# Side-chain replacements in an antibody Fv against ribosomal silencing factor RsfS

The target was ribosomal silencing factor RsfS from Erysipelothrix.

Target sequence: MELLELIKKTMEDKKAHDVVVVDFKNTSPICDYFVICDASNARQVNAISEAIDEAVSKQGYAIRRSDSKTDSPWILLDAGDVVAHVFLTEERQRYNLEKLYAEYISQ

Starting Fv, with VH and VL each numbered sequentially: VH: QVQLQQSGPRLVRPSQTLSLTCAISGDSINSTWALWSWIRQSPSRGLEWLGRTSARRPGGNDYAVSVKSRITVNPDTSRNQFTLQLNSVTPEDTALYYCARNPGGPGSPVIPPFAYWGQGTLVTVSS VL: QSALTQPASVSGSPGQSITISCTGTSSDVGFIGPVNWYQQHPDKAPKVLLYEDYKRPSGVSSRFSGSKSGNTASLTISGLQAEDQADYHCSSQISGNTIVFGGGTKLTVL

All structures and effects on binding described here were computed, and are best read as plausible estimates rather than measurements.

## Round 1: VL G33I and N97D

VL G33 in CDR-L1 grazed target L100, while VL N97 in CDR-L3 grazed target Y101 and Y104. Replacing both was computed to be highly unfavorable, and the starting Fv remained the working design. The variant could not be placed reliably on the target. Crowding by isoleucine or the new negative charge may have been responsible.

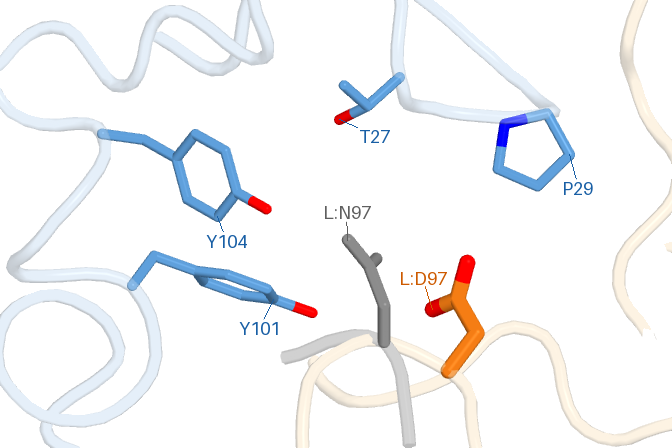
VL N97D near target T27, P29, Y101 and Y104, with the old side chain gray, the new one orange and target residues blue. Each close-up shows one of several predicted models, with close polar atoms joined by dashes; the discussion ignores those that don't recur across predictions.

## Round 2: VH T32Q and S54M, VL I32Q

VH T32 lay against target R64 and hydrogen-bonded to it, VH S54 bonded to the backbone of target P29, and VL I32 lightly touched target Y95. Predicted binding was far weaker, and the replacements were dropped. No dependable binding geometry emerged. Methionine cannot reproduce a serine hydroxyl's hydrogen bond, although any of the three changes could have contributed.

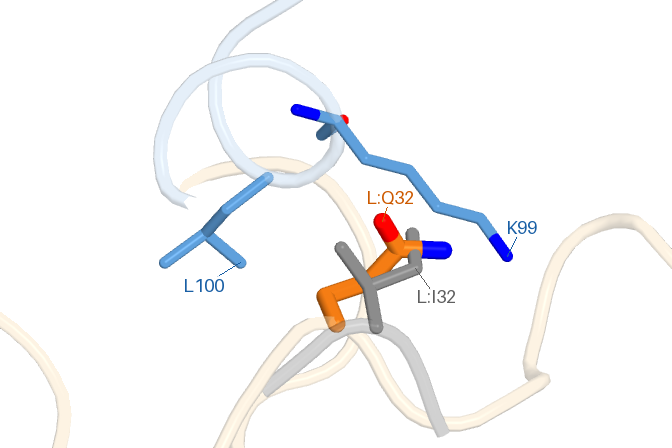
VL I32Q beside target K99 and L100.

## Round 3: VH L35F and R56G, VL N97T

VH L35 rested on target P29 and I30. VH R56 bonded to the backbones of target I30 and G80 and formed a salt bridge with D78, whereas VL N97 made only marginal contact. The combination was predicted to be strongly deleterious and was not kept. Its placement was uncertain, but removing the arginine's polar network and enlarging a packed leucine were both plausible costs.

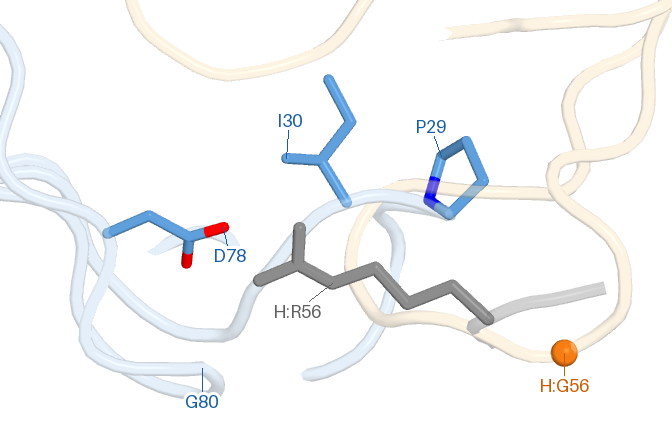
VH R56G superimposed on the earlier pose, with target P29, I30, D78 and G80.

## Round 4: VH P106L

VH P106 in CDR-H3 sat against target L100 and Y101. Leucine was predicted to be neutral, so proline stayed. The new side chain met target S66 instead, and VH P109 lost its own contact there. The replacement apparently redistributed packing without a net gain.

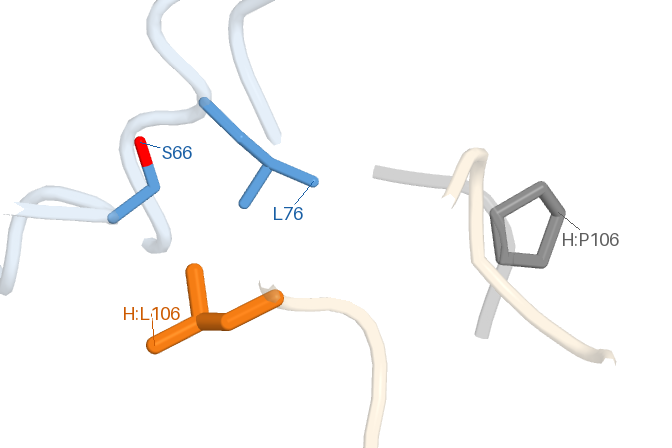
VH P106L near target S66 and L76, with the old binder laid onto the new pose.

## Round 5: VL S95G

VL S95 in CDR-L3 only brushed target L100 and E103. With glycine, predicted binding was essentially unchanged, and the working design stood. The same faint contacts persisted, suggesting that the hydroxyl had contributed little.

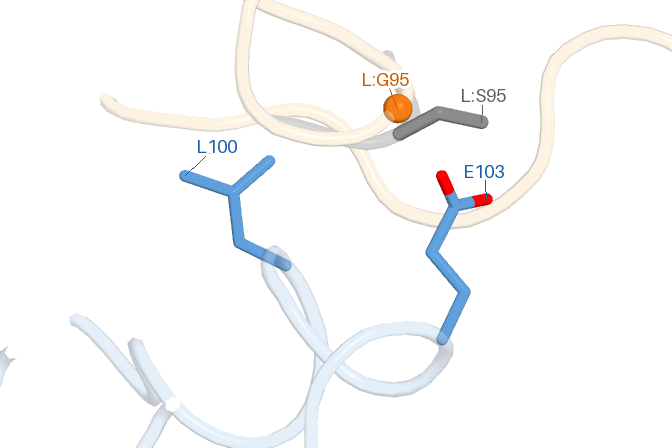
VL S95G beside target L100 and E103.

## Round 6: VH R57I

VH R57 in CDR-H2 lay along target P29, I30 and C31 and formed salt bridges with D32 and D81. Isoleucine was computed to be very unfavorable and was rejected. No reliable complex was obtained. A short, branched hydrocarbon offers neither arginine's reach nor its charge, and probably suited this acidic loop surface poorly.

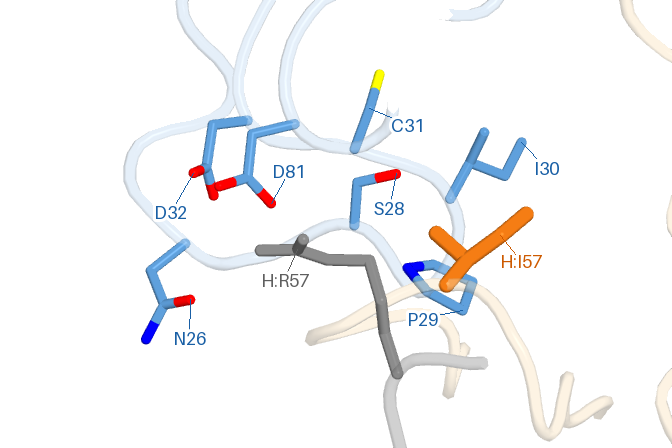
VH R57I superimposed on the earlier pose, with target P29, I30, C31, D32 and D81.

## Round 7: VH G107R and P109I

In CDR-H3, VH G107 skimmed target strand residues W74, L76 and H85, and VH P109 contacted target S66 and L76. Predicted binding was far stronger, and this variant became the working design.

VH R107 lay against target W74 and hydrogen-bonded to its backbone, while VH I109 reached target I30. Nearby, VH V110 gained contacts with target W74 and L97, and VH P106 with target S66, although VH W33 lost its packing against target L76 and D78. Arginine can both cover an aromatic ring and donate hydrogen bonds, and exchanging a glycine and a proline may also have reshaped the loop. Neither replacement was tested alone.

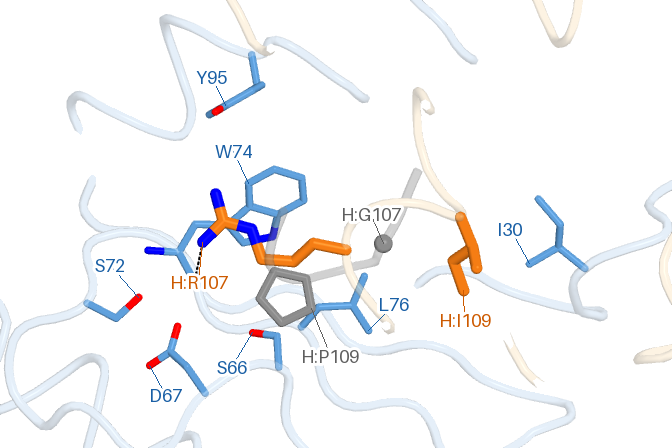
VH G107R and P109I near target I30, S66, W74 and L76, with the old binder laid onto the new pose.

## Round 8: VL G30Y and G96W

VL G30 had no persistent target contact, and VL G96 shared a backbone-to-backbone hydrogen bond with target L100. The pair was predicted to be neutral and was not carried forward.

VL Y30 remained unengaged. VL W96 exchanged the backbone bond for packing against target F24, S28, P29, Y101 and Y104, plus a hydrogen bond to Y104. Meanwhile, VL Q93 lost a hydrogen bond to target Y101, and VL K55 approached the like charge of target R94. These costs may have cancelled the benefit of a larger contact surface.

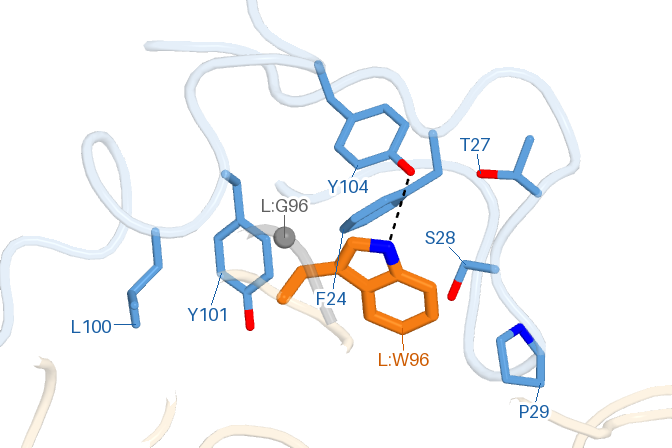
VL G96W among target F24, S28, P29, L100, Y101 and Y104.

## Round 9: VL F31R

The ring of VL F31 in CDR-L1 leaned on target N96, K99 and L100. Arginine left predicted binding about the same and was not adopted. It made only glancing contact with target Q93, N96 and K99, implying that the aromatic packing was dispensable.

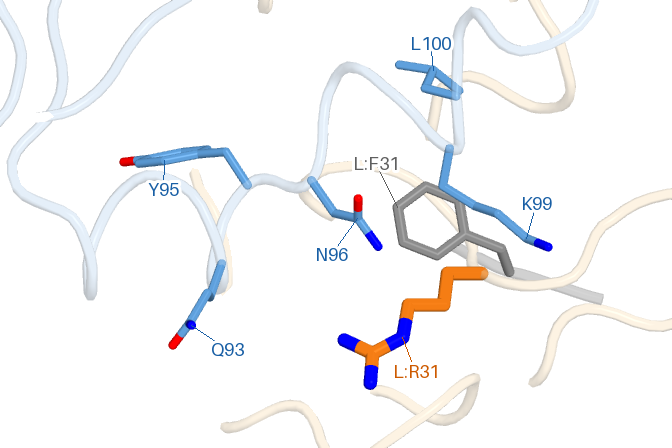
VL F31R near target Q93, N96, K99 and L100.

## Round 10: VH R56Y and R107E, VL N97Y

VH R56 engaged target I30, G80 and D78, VH R107 held target W74, and VL N97 lay at the fringe of target F24, Y101 and Y104. The set was computed to be unfavorable and was discarded.

VH Y56 retained only a light touch on target I30, and VH E107 still met target W74 but lacked the backbone bond. VL Y97 packed against target Y104. The lost polar interactions probably outweighed that addition, and removing positive charge may have been costly near an acidic patch.

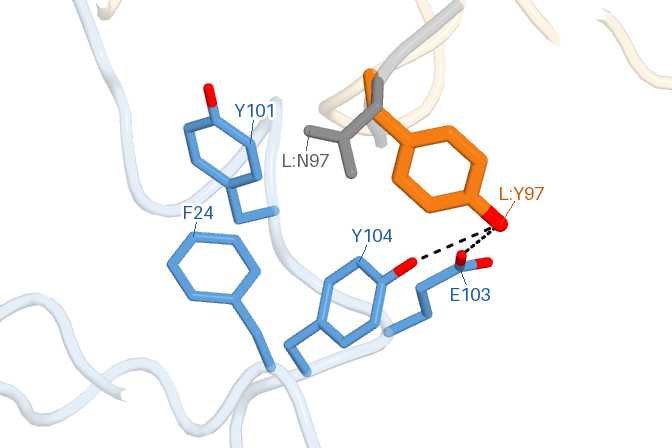
VL N97Y with target F24, Y101, E103 and Y104.

## Round 11: VH G60A

VH G60 in CDR-H2 was just within reach of target P29. Alanine was predicted to be beneficial and entered the working design. It touched target S28 and P29 only lightly, so contacts alone did not explain the gain. The methyl group may have restricted the backbone in a useful conformation.

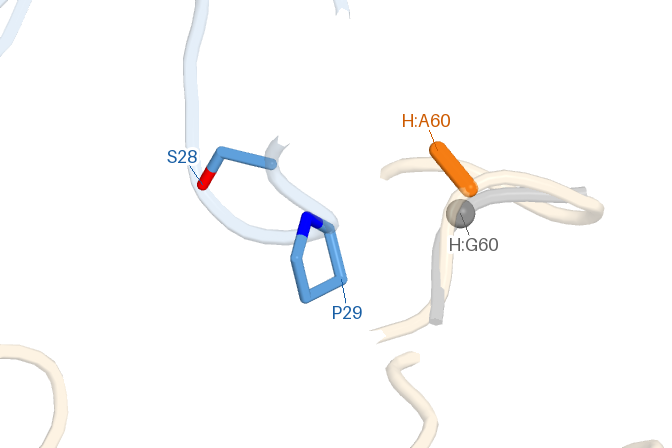
VH G60A beside target S28 and P29.

## Round 12: VH P106L, I109A and P113Y

Within CDR-H3, VH P106 contacted target S66, VH I109 contacted target I30, and VH P113 had no stable partner on the target. Predicted binding was stronger, and all three replacements were carried forward.

VH L106 now settled against target strand residues L76, D78 and V83. VH A109 scarcely reached target I30, and VH Y113 made no lasting contact. VH W33 shifted its packing from target R64 to I30, VH L35 shifted from target I30 to P29, and VH A60 closed on target S28. VH R56 lost its salt bridge to target D78.

Because VH P106L alone had been neutral in round 4, any benefit from it presumably depended on the altered loop. The smaller alanine may have made room for this repacking, but individual contributions were not separated.

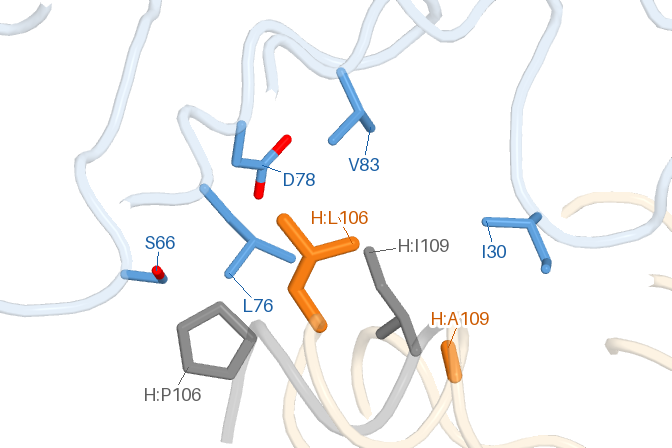
VH P106L and I109A with target I30, S66, L76, D78 and V83.

## Round 13: VL F31L

VL F31 now rested on target N96 and K99. Leucine was computed to make little difference, and phenylalanine was retained. VL L31 had no consistent contact, but neighboring VL I32 picked up target K99 and L100, possibly compensating.

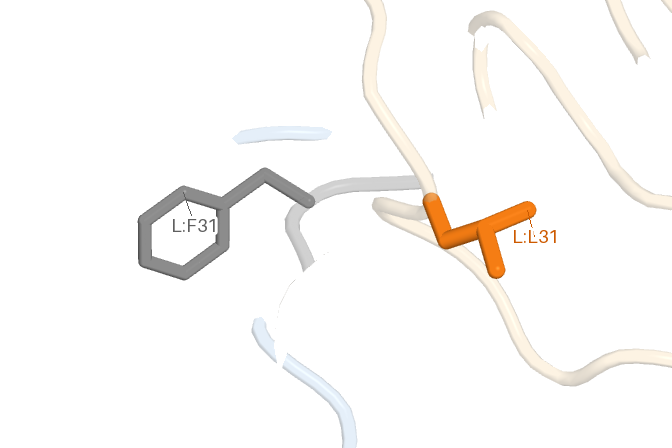
VL F31L, with the old binder laid onto the new pose and no target residue close enough to draw.

## Round 14: VH R57G, VL I32V and Y54F

VH R57 kept its loop packing and both salt bridges, and also bonded to the backbone of target S28. VL I32 lacked a steady contact, and VL Y54 lay against target R94. Together, the replacements were predicted to be neutral, leaving the working design unchanged.

VH G57 lost all the arginine's contacts. The hydrogen bond from VH W33 to target D78 and the contact of VH D62 with target P29 also disappeared. However, VH R56 now bonded to the backbone of target S28 and covered P29 and I30. VL V32 met target K99 and L100, and VL F54 preserved the contact with target R94.

Unlike the isoleucine of round 6, glycine may have let the adjacent arginine stand in. The remodelled CDR-H3 or the accompanying VL changes could also have cushioned the loss.

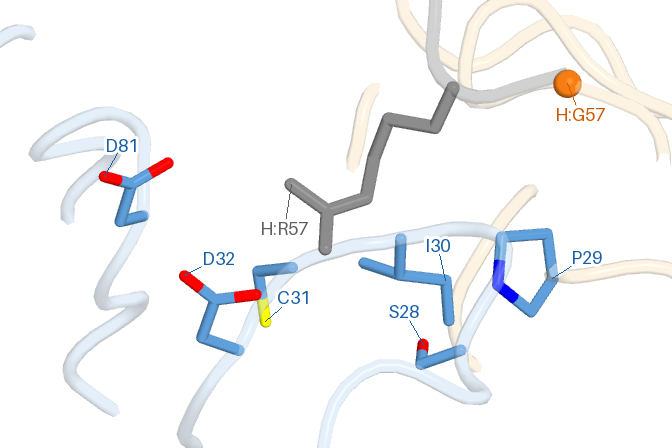
VH R57G with target S28, P29, I30, C31, D32 and D81.

## Round 15: VH R107M, VL D53Y

VH R107 lay on target W74 and now hydrogen-bonded to target Y95. VL D53 in CDR-L2 formed a salt bridge with target R94. Predicted binding was weaker, and neither replacement was kept.

VH M107 preserved the packing without the hydrogen bond, and VL Y53 disengaged. Target R94 also lost its backbone hydrogen bond with VL E52 and its contact with VL Y54, although VL Q93 gained target L100. Polar recognition of this helix seemed important, but the cost could not be assigned to either replacement.

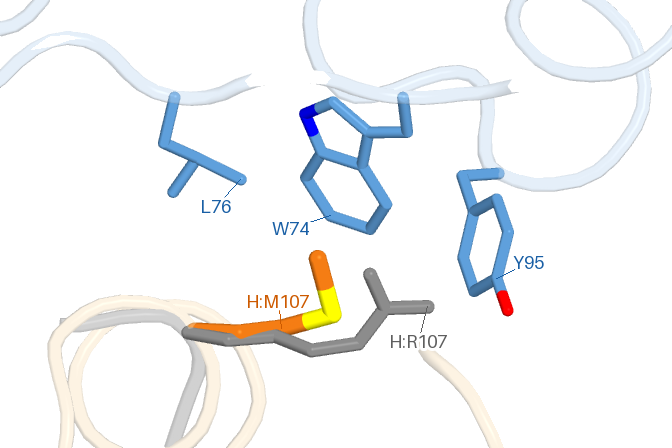
VH R107M near target W74, L76 and Y95.

## Round 16: VH V110F, VL Y54W and S95T

VH V110 nestled among target F34, W74, H85 and L97, with a backbone hydrogen bond to Y101. VL Y54 contacted target R94, and VL S95 brushed target L100 and E103. The variant was predicted to be strongly deleterious and was set aside.

VH F110 kept most contacts, exchanging target L97 for L76, and VH A109 gained target I30. VL T95 remained peripheral. VL W54 left target R94, which also lost its bonds with VL E52 and D53. Either larger aromatic side chain might have pushed CDR-L2 away from the helix.

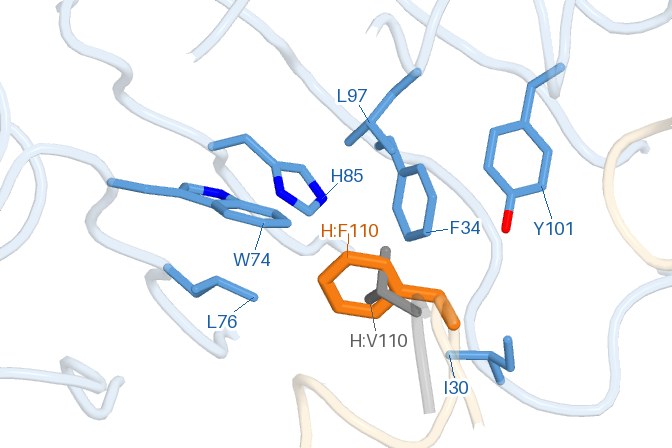
VH V110F among target F34, W74, L76, H85, L97 and Y101.

## The resulting design

The design from round 12 ranked best overall, with predicted binding far stronger than at the start and a confidently modelled interface. It carried VH G60A, P106L, G107R, P109A and P113Y, with VL unchanged.

Final sequences: VH: QVQLQQSGPRLVRPSQTLSLTCAISGDSINSTWALWSWIRQSPSRGLEWLGRTSARRPGANDYAVSVKSRITVNPDTSRNQFTLQLNSVTPEDTALYYCARNPGGLRSAVIPYFAYWGQGTLVTVSS VL: QSALTQPASVSGSPGQSITISCTGTSSDVGFIGPVNWYQQHPDKAPKVLLYEDYKRPSGVSSRFSGSKSGNTASLTISGLQAEDQADYHCSSQISGNTIVFGGGTKLTVL

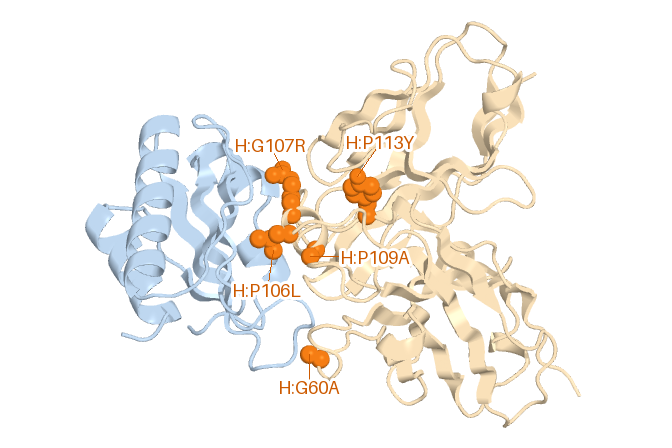
The final complex, with the target pale blue, the binder pale orange and side chains that differ from the start as orange spheres.

## What RsfS wants from a binder

On the target's strands, the predictions favored aliphatic CDR-H3 side chains: VH L106 against target L76 and V83, and VH V110 among target F34, W74, H85 and nearby L97. These were accompanied by a small residue at VH 109 and by VH R107, which combined packing on target W74 with hydrogen bonding.

At the target's S28–D32 loop and neighboring acids, they favored alanine at VH 60 and a CDR-H2 arginine, supported by VH W33, L35 and S54. At target R94 and Y95, they favored acidic VL E52 and D53 beside a tyrosine, or perhaps phenylalanine, at VL 54.

VL 31, 95 and 96 tolerated the changes in rounds 5, 8, 9 and 13 without predicted gain. The predictions argued against isoleucine at VH 57, and against combinations that removed VH R56 or R107, enlarged VL G33 or VH S54, or added bulk at VH 110 and VL 54. Extra packing generally did not help when it came at the expense of polar contacts with the target's helix.